The site on this target, a WD40 repeat domain-containing protein from Phaeodactylibacter sp., mixes aromatic and aliphatic strand residues with charged side chains. A binder has to cover the nonpolar surface while leaving those charges with either a partner or access to water. Every structure described here, and every gain or loss in binding, was computed rather than measured.

Target sequence: MPAYLLGGIEGNVVLVGADNKRTLLGQHQDIVVHVSFFKKDQFAISSSMDAVHKIWDLRTHQLAATIYLFSEDEGYVITTPDGRFDGNANGFEYILLHR

Starting binder, a 119-residue nanobody (VHH): QVKLEESGGGLVQAGRSLRLSCAASEHFDDLLVMGWFRQAPGKERESVAVILIVLDRISYADSVKGRFTISRDNAKKTLYLQMNSLKPEDTAVYYCAAIRITNLDRYSWGQGTQVTVSS

Computed backbone of the complex, before any changes:
Amino acid sequence: MPAYLLGGIEGNVVLVGADNKRTLLGQHQDIVVHVSFFKKDQFAISSSMDAVHKIWDLRTHQLAATIYLFSEDEGYVITTPDGRFDGNANGFEYILLHR
Amino acid sequence: QVKLEESGGGLVQAGRSLRLSCAASEHFDDLLVMGWFRQAPGKERESVAVILIVLDRISYADSVKGRFTISRDNAKKTLYLQMNSLKPEDTAVYYCAAIRITNLDRYSWGQGTQVTVSS
């Protein structure tokens, strides 16, 4: 059975390995509505109802990046856990993204 | 670092069109974000149009919505900006930029291409 991803109502993002081992990658603040693998299954993306998207490094099971989308004004901000960030002017107006 | 090279800039009358191209050294599958930014004299660099590659989502600046279209050709590793109905206030150096998915860093930048819109 190939590996697959689960995203749920409580915001959890779970990797289920080919051996059926479950690994909690992390969680969103809102319902996860989409999950997928990319870059030859090295990464996963999870998308939440609140328009926050998270990229997971599947080799380390760690968060690699968070993408905040603000659809009304097309603002966006991208953050990494080490405190780096980027975005556009409208995105920066809405969110401070560091811990 | 991604190597980026812009072309297609020039002098053009208001109301006319230009198409900018950006050749990338890497396949777009290796990129998280790619897009166009501009800097007018005496102003800060601003986002014009970006593609969040992994999300297949496009974001435009309010000032260019309906006039500019970002697109890409994956086989040619080339990003485009179609700029219609150009206005003098679109005069700027236009930069292509990208962020790699592996070893996420800030944008890699091209050298820029000048667009000058005369009235």

Residues are numbered sequentially along each chain, not by an antibody scheme. Each trial was compared with the parent sequence, meaning the best design up to that point.

## Trial 1: I99L

The predicted effect of I99L on affinity was beneficial. In CDR3, I99 had only grazed target D86, and leucine held no persistent contact. Elsewhere, binder R57 reached target L69, while binder L104 left target A65. These contacts did not clearly explain the gain. I99L was carried forward.

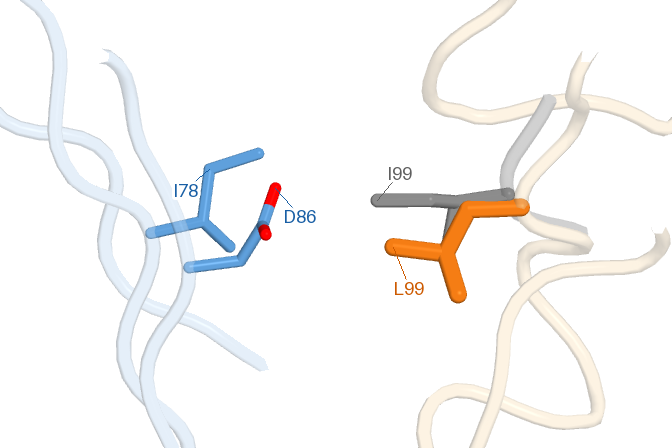
I99L near target I78 and D86, with the old side chain gray, the new one orange and target residues blue. Here and below, any dashes link polar atoms that lie close in one sampled model; the text goes by what most predictions agree on, which may be fewer bonds.

## Trial 2: I101P

When introduced into this binder, I101P impaired predicted binding. CDR3 residue I101 had rested against target F38 and F43, but the variant could not be placed reliably. Proline restricts the backbone, which this version of the loop may have tolerated poorly. The parent sequence was kept.

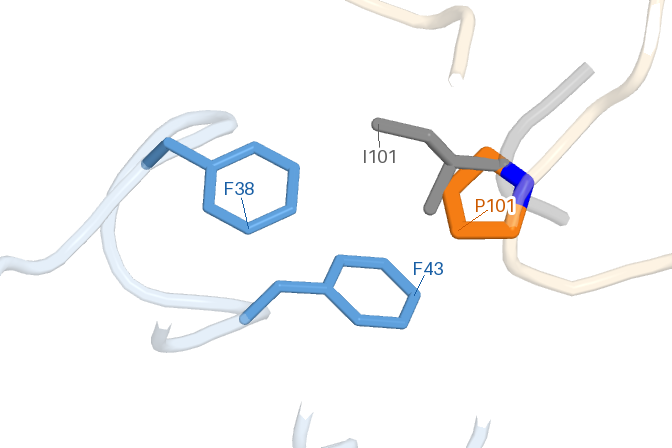
I101P beside target F38 and F43.

## Trial 3: L52R

According to the model, L52R likely diminished binding sharply. L52 in CDR2 had lain against target Y76, and the variant gave no trustworthy complex. A long, charged side chain was probably hard to accommodate on this largely nonpolar surface. The change was dropped.

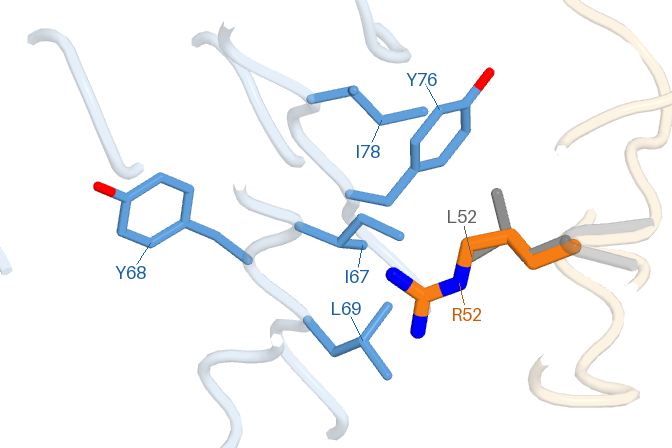
L52R, overlaid on the parent's pose, near target I67, L69, Y76 and I78.

## Trial 4: I101V+Y107R

The I101V+Y107R variant was expected to bind less tightly than the parent sequence. In CDR3, the shorter valine kept target F43 but lost F38, while arginine replaced the tyrosine's hydrogen bond to target D86 with a salt bridge. The ion pair may not have repaid the lost nonpolar contact, though neither change was tested alone. Both were dropped.

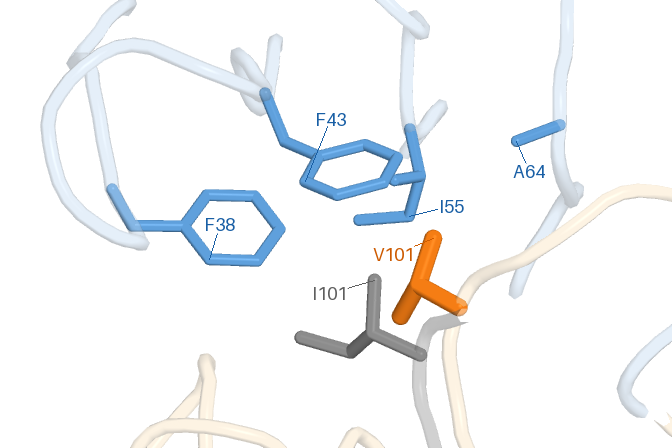
I101V near target F38, F43, I55 and A64.

## Trial 5: V54P

The modelled interaction with the target benefited from V54P. Proline covered target F38 and I45 as valine had, while binder L32 left target I78 and binder L52 left target Y76. The contacts offered no clear reason for the gain, but proline may have stiffened CDR2 in a useful shape. V54P joined the parent sequence.

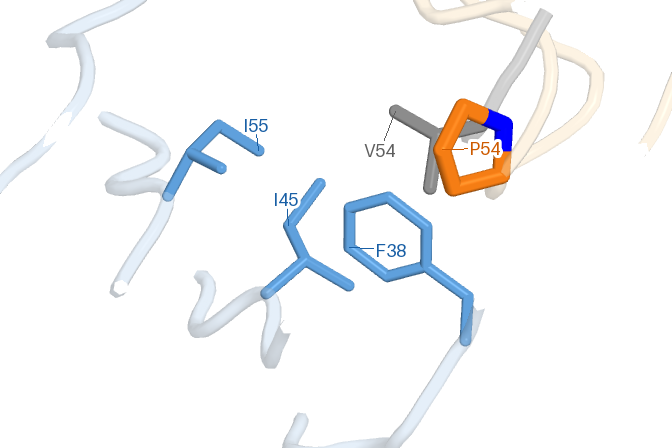
V54P near target F38, I45 and I55.

## Trial 6: L52V+P54M+D105Q

The computed effect of L52V+P54M+D105Q on affinity was detrimental. In CDR2, V52 touched target L69 in place of I67 and F70, and M54 kept target F38 but lost I45. In CDR3, glutamine removed a like-charge approach to target D82, but traded the salt bridge with target R84 for a backbone hydrogen bond. Any of these losses could have contributed, and the set was discarded.

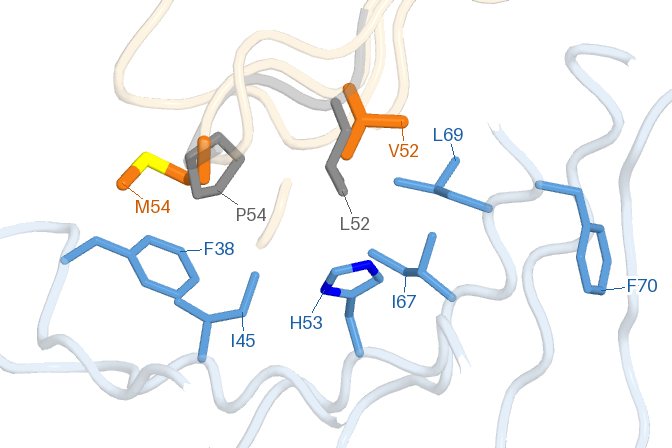
L52V and P54M near target F38, I45, I67, L69 and F70.

## Trial 7: P54V+I58S+I101E

Introducing P54V+I58S+I101E severely impaired predicted binding, and no dependable pose emerged. The set undid the CDR2 proline, altered I58, whose backbone had bonded to that of target E72, and put a carboxylate beside target F38, K39 and F43. Burying charge against aromatic rings was a plausible but unisolated cause. The parent sequence stood.

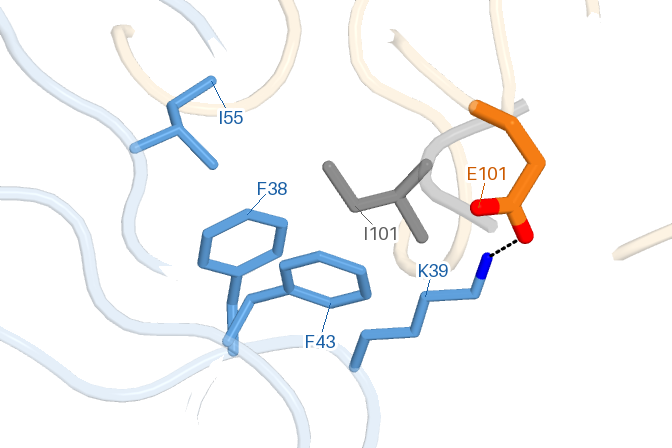
I101E near target F38, K39, F43 and I55.

## Trial 8: L32N

The model indicated that L32N likely weakened binding greatly. L32 in CDR1 had nestled against target I55 and I67, and with asparagine the binder's placement became uncertain. An amide would find no hydrogen-bond partner in those side chains, suggesting a need for hydrocarbon here. Leucine was retained.

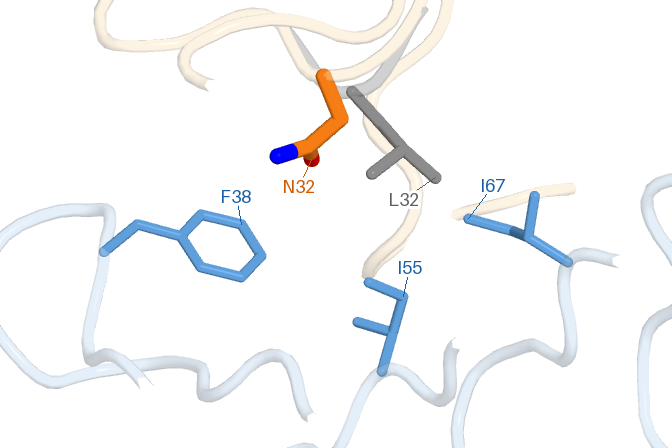
L32N, overlaid on the parent's pose, near target F38, I55 and I67.

## Trial 9: I101P+L104M

The I101P+L104M variant was predicted to bind far less tightly than the parent sequence. P101 kept target F38 and F43 but lost K39. L104 had contacted target A64 and T80 and made a backbone hydrogen bond to R84, whereas methionine merely brushed R84. Salt bridges from binder D30 to target K39 and binder D105 to target R84 also vanished, suggesting that CDR3 had been unseated. Neither change was kept.

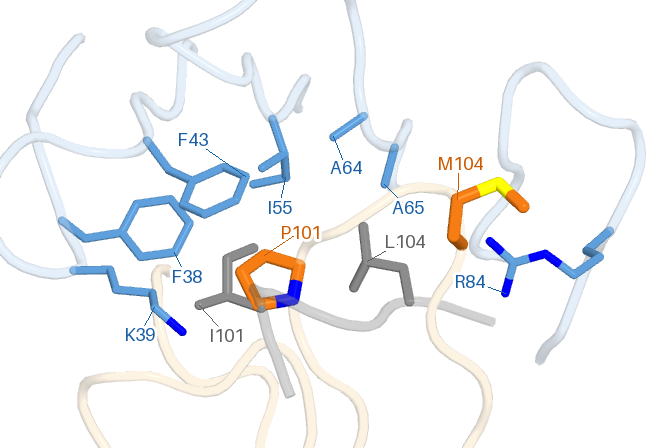
I101P and L104M near target F38, K39, F43, A64 and R84.

## Trial 10: T102D+L104M

The predicted interaction suffered with T102D+L104M. In CDR3, D102 formed a salt bridge with target K39 and stayed against F43. M104 lay on target A64 and A65, but without the leucine's T80 contact or backbone bond to R84. The new charge pair apparently fell short of offsetting those losses, and the parent sequence stayed.

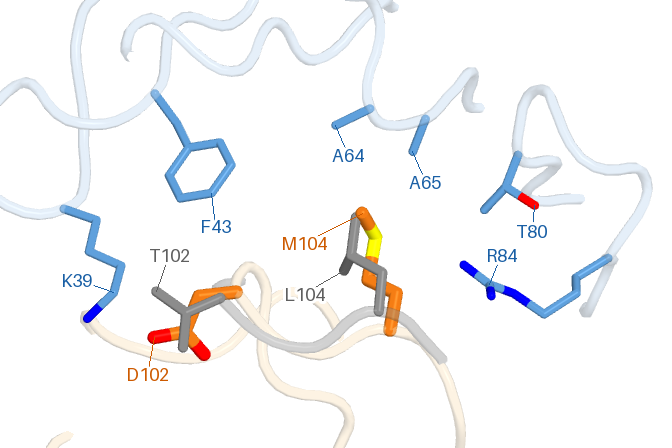
T102D and L104M near target K39, F43, A64, A65, T80 and R84.

## Trial 11: D30S+I51L

The expected effect of D30S+I51L on affinity was strongly detrimental. In CDR1, serine still touched target K39 but could not reproduce the aspartate's salt bridge. In CDR2, I51L gave up a marginal contact with target F70. Binder T102 also left target K39, so weaker engagement of that lysine may have mattered, although a structural cost of I51L remained possible. Both were dropped.

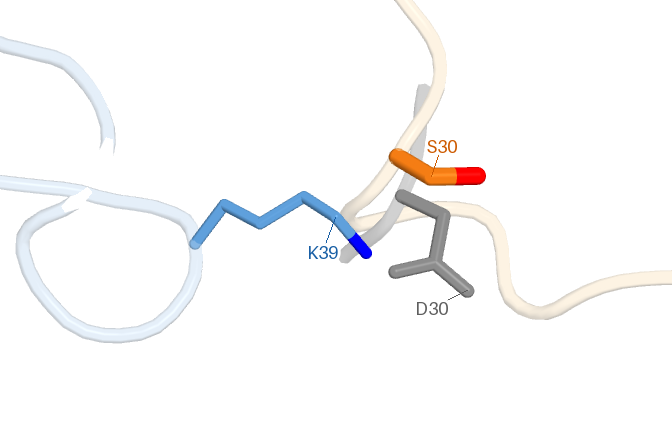
D30S beside target K39.

## Trial 12: L104M

Introduced alone, L104M greatly impaired predicted binding. Methionine kept the backbone bond to target R84 but exchanged A64 and T80 for A65. Binder D105 lost its salt bridge to target R84, and binder L32 slid from target I55 to I78. In this parent sequence, the unbranched side chain seemed to disturb the fit well beyond its own position. It was not adopted.

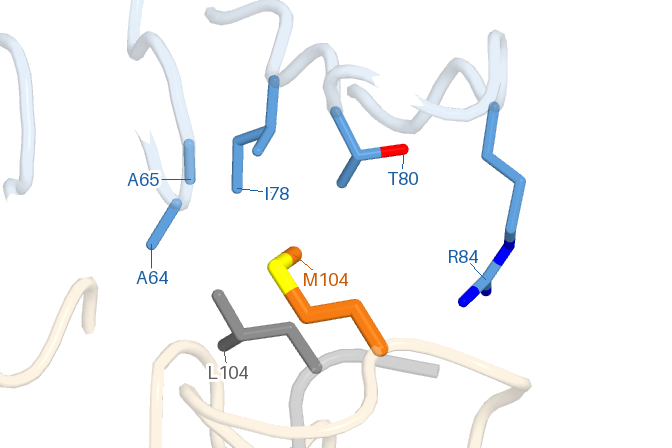
L104M near target A64, A65, T80 and R84.

## Trial 13: S59F+L104K+Y107F

By the model's account, S59F+L104K+Y107F likely diminished binding. The pose shifted, with F59 in CDR2 lying along target D73 through Y76 in place of serine's F70 contact and hydrogen bond to N88. K104 found no stable partner, and F107 stayed against target D86 without a hydroxyl to bond with it. Added aromatic contact apparently did not make up for these losses. The set was discarded.

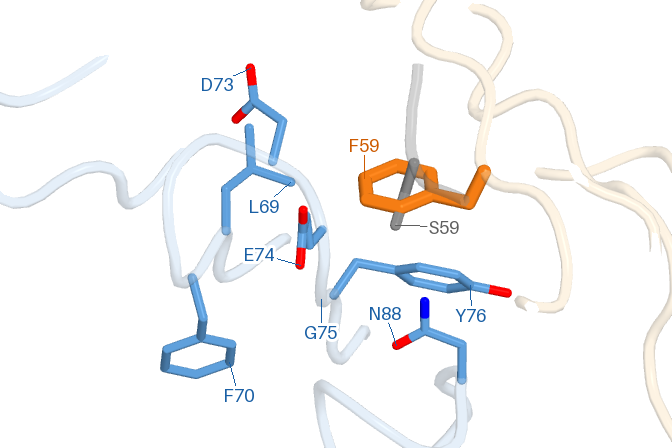
S59F near target F70, D73, E74, G75, Y76 and N88.

## Trial 14: T102Q+L104F

The T102Q+L104F variant was expected to bind much less tightly than the parent sequence. Q102 hydrogen-bonded to target K39 but left F43. F104 spread across target I78, T80, R84, F85 and D86, yet lost the backbone bond to R84, and binder L32 left target I55. The bulky ring may have gained its contacts by displacing others. Neither change was kept.

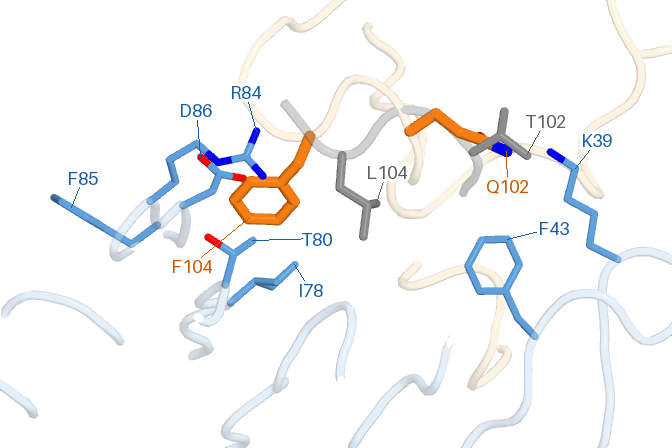
T102Q and L104F near target K39, F43, I78, T80, R84 and D86.

## Trial 15: I101P

The computed interaction suffered heavily when I101P was tried on the current parent sequence. Proline still met target F38 and F43, but target K39 lost its contacts with binder positions 30, 101 and 102, and the salt bridge from binder D105 to target R84 broke. With these neighbors, proline seemed to pull the loop away from the charged residues. It was again dropped.

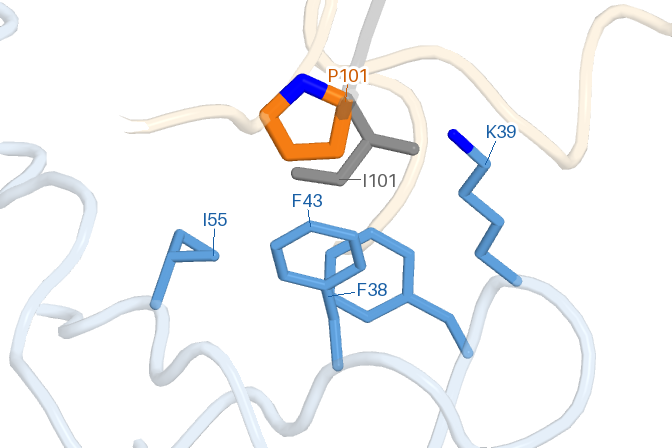
I101P near target F38, K39, F43 and I55.

## Trial 16: I58A

The predicted effect of I58A on affinity was detrimental. The backbone hydrogen bond between this CDR2 position and target E72 disappeared, and binder L104 left target A64. Alanine has the same backbone groups, so the β-branched isoleucine probably helped by holding them in position. I58 was retained.

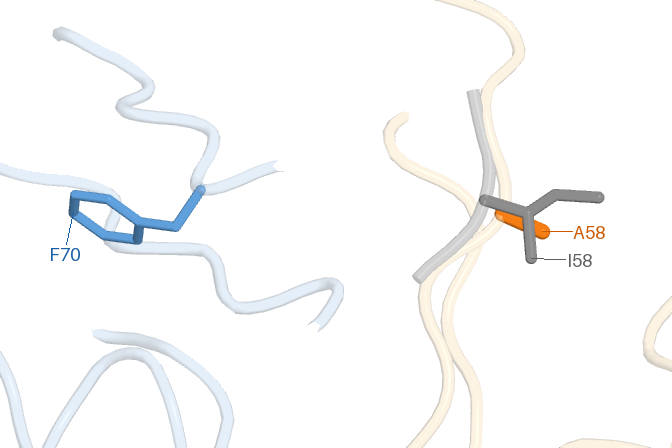
I58A near target F70.

## Trial 17: I101P+T102D+Y107W

When introduced together, I101P+T102D+Y107W greatly improved predicted binding. P101 now met target F38, K39 and F43, D102 touched F43 without a salt bridge to K39, and W107 hydrogen-bonded to target D86. In CDR1, D29 gained a backbone-to-backbone bond with target K39 as D30 lost its salt bridge. Binder L32 added target F38, and binder L52 added target H53.

Proline alone had been strongly unfavorable in the same parent sequence, so its effect evidently depended on one or both companions, perhaps through a reshaped CDR3. All three changes were carried forward.

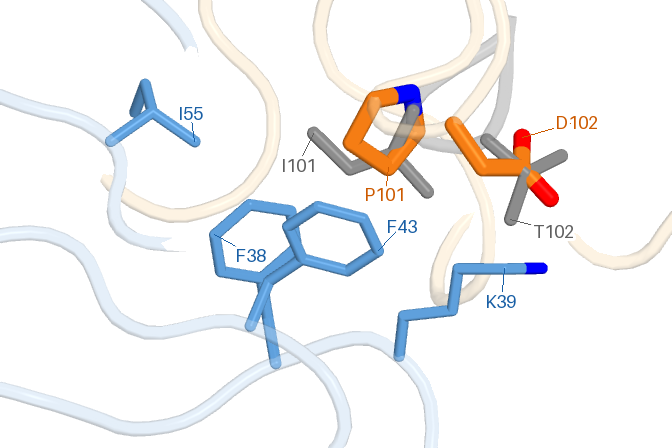
I101P and T102D near target F38, K39, F43 and I55.

## Trial 18: D29V+L52I+L55W

The model suggested that D29V+L52I+L55W likely diminished binding. V29 lost the backbone bond to target K39, and I52 moved from target H53, I67 and F70 to L69 and Y76. In CDR2, W55 left target H34 but added K54, I67 and hydrogen bonds to target S47 and H53. Binder L32 lost target F38, I55 and I67, which may have outweighed the indole's gains. The set was dropped.

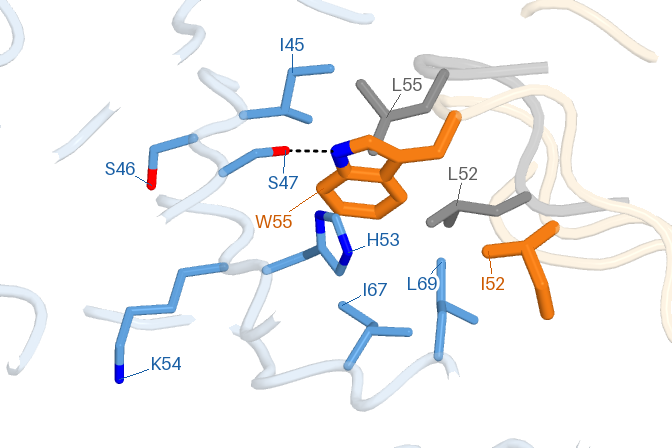
L55W and L52I near target I45, S47, H53, K54, I67 and L69.

## Trial 19: V50A+L104M

The V50A+L104M variant was predicted to bind more tightly than the parent sequence. In CDR2, the smaller A50 kept target F70 and Y76, while binder S59 gained target Y76 and a bond to the S71 backbone, and binder S47 reached target N88. M104 traded target A64 for A65 but held both T80 and the R84 backbone bond, unlike in its earlier trials. Either V50A or the revised CDR3 may have let methionine fit. Both changes were kept.

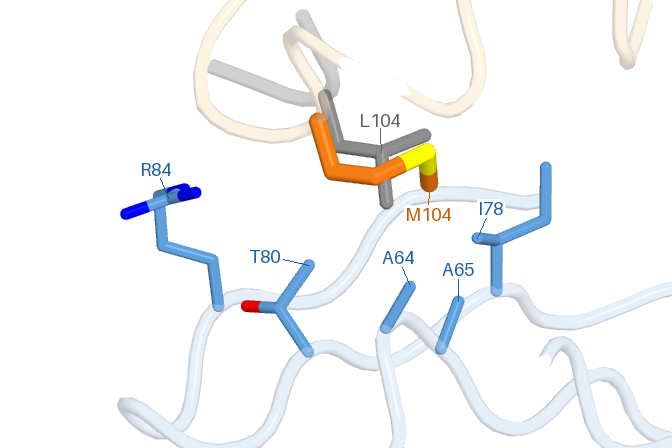
L104M near target A64, A65, T80 and R84.

## What the target asks of a binder

The best design combined V50A+V54P+I99L+I101P+T102D+L104M+W107 in place of Y107. It had a confidently modelled interface and was predicted to bind far better than the start.

Final binder: QVKLEESGGGLVQAGRSLRLSCAASEHFDDLLVMGWFRQAPGKERESVAAILIPLDRISYADSVKGRFTISRDNAKKTLYLQMNSLKPEDTAVYYCAALRPDNMDRWSWGQGTQVTVSS

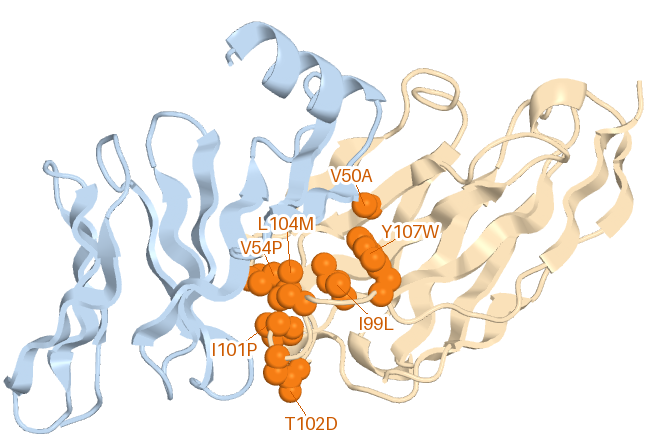
The whole final complex, with the target pale blue, the binder pale orange and side chains differing from the start as orange spheres.

The predictions favored nonpolar side chains over the target's hydrophobic strands: binder L32 against target F38, I55 and I67, L52 against H53, I67 and F70, and P54 against F38 and I45. Binder L55 covered target H34, I45 and H53, and a small residue at binder position 50 sufficed beside target F70 and Y76.

Around that core, the favored designs relied on hydrogen bonds: binder D29 and I58 to the backbones of target K39 and E72, S59 to target N88, the backbone of position 104 to target R84, and a donor-bearing aromatic at 107 to target D86. Proline at 101, over target F38 and F43, was favored only alongside D102 and W107, and methionine at 104 only once those and A50 were present.

The predictions argued against a polar residue at binder position 32, a charge at 52 and trimming I58. Combinations that added bulky aromatics at 55, 59 or 104, or new salt bridges, also fared poorly where existing contacts were lost. They favored keeping the nonpolar core seated and judging CDR3 changes together with their neighbors.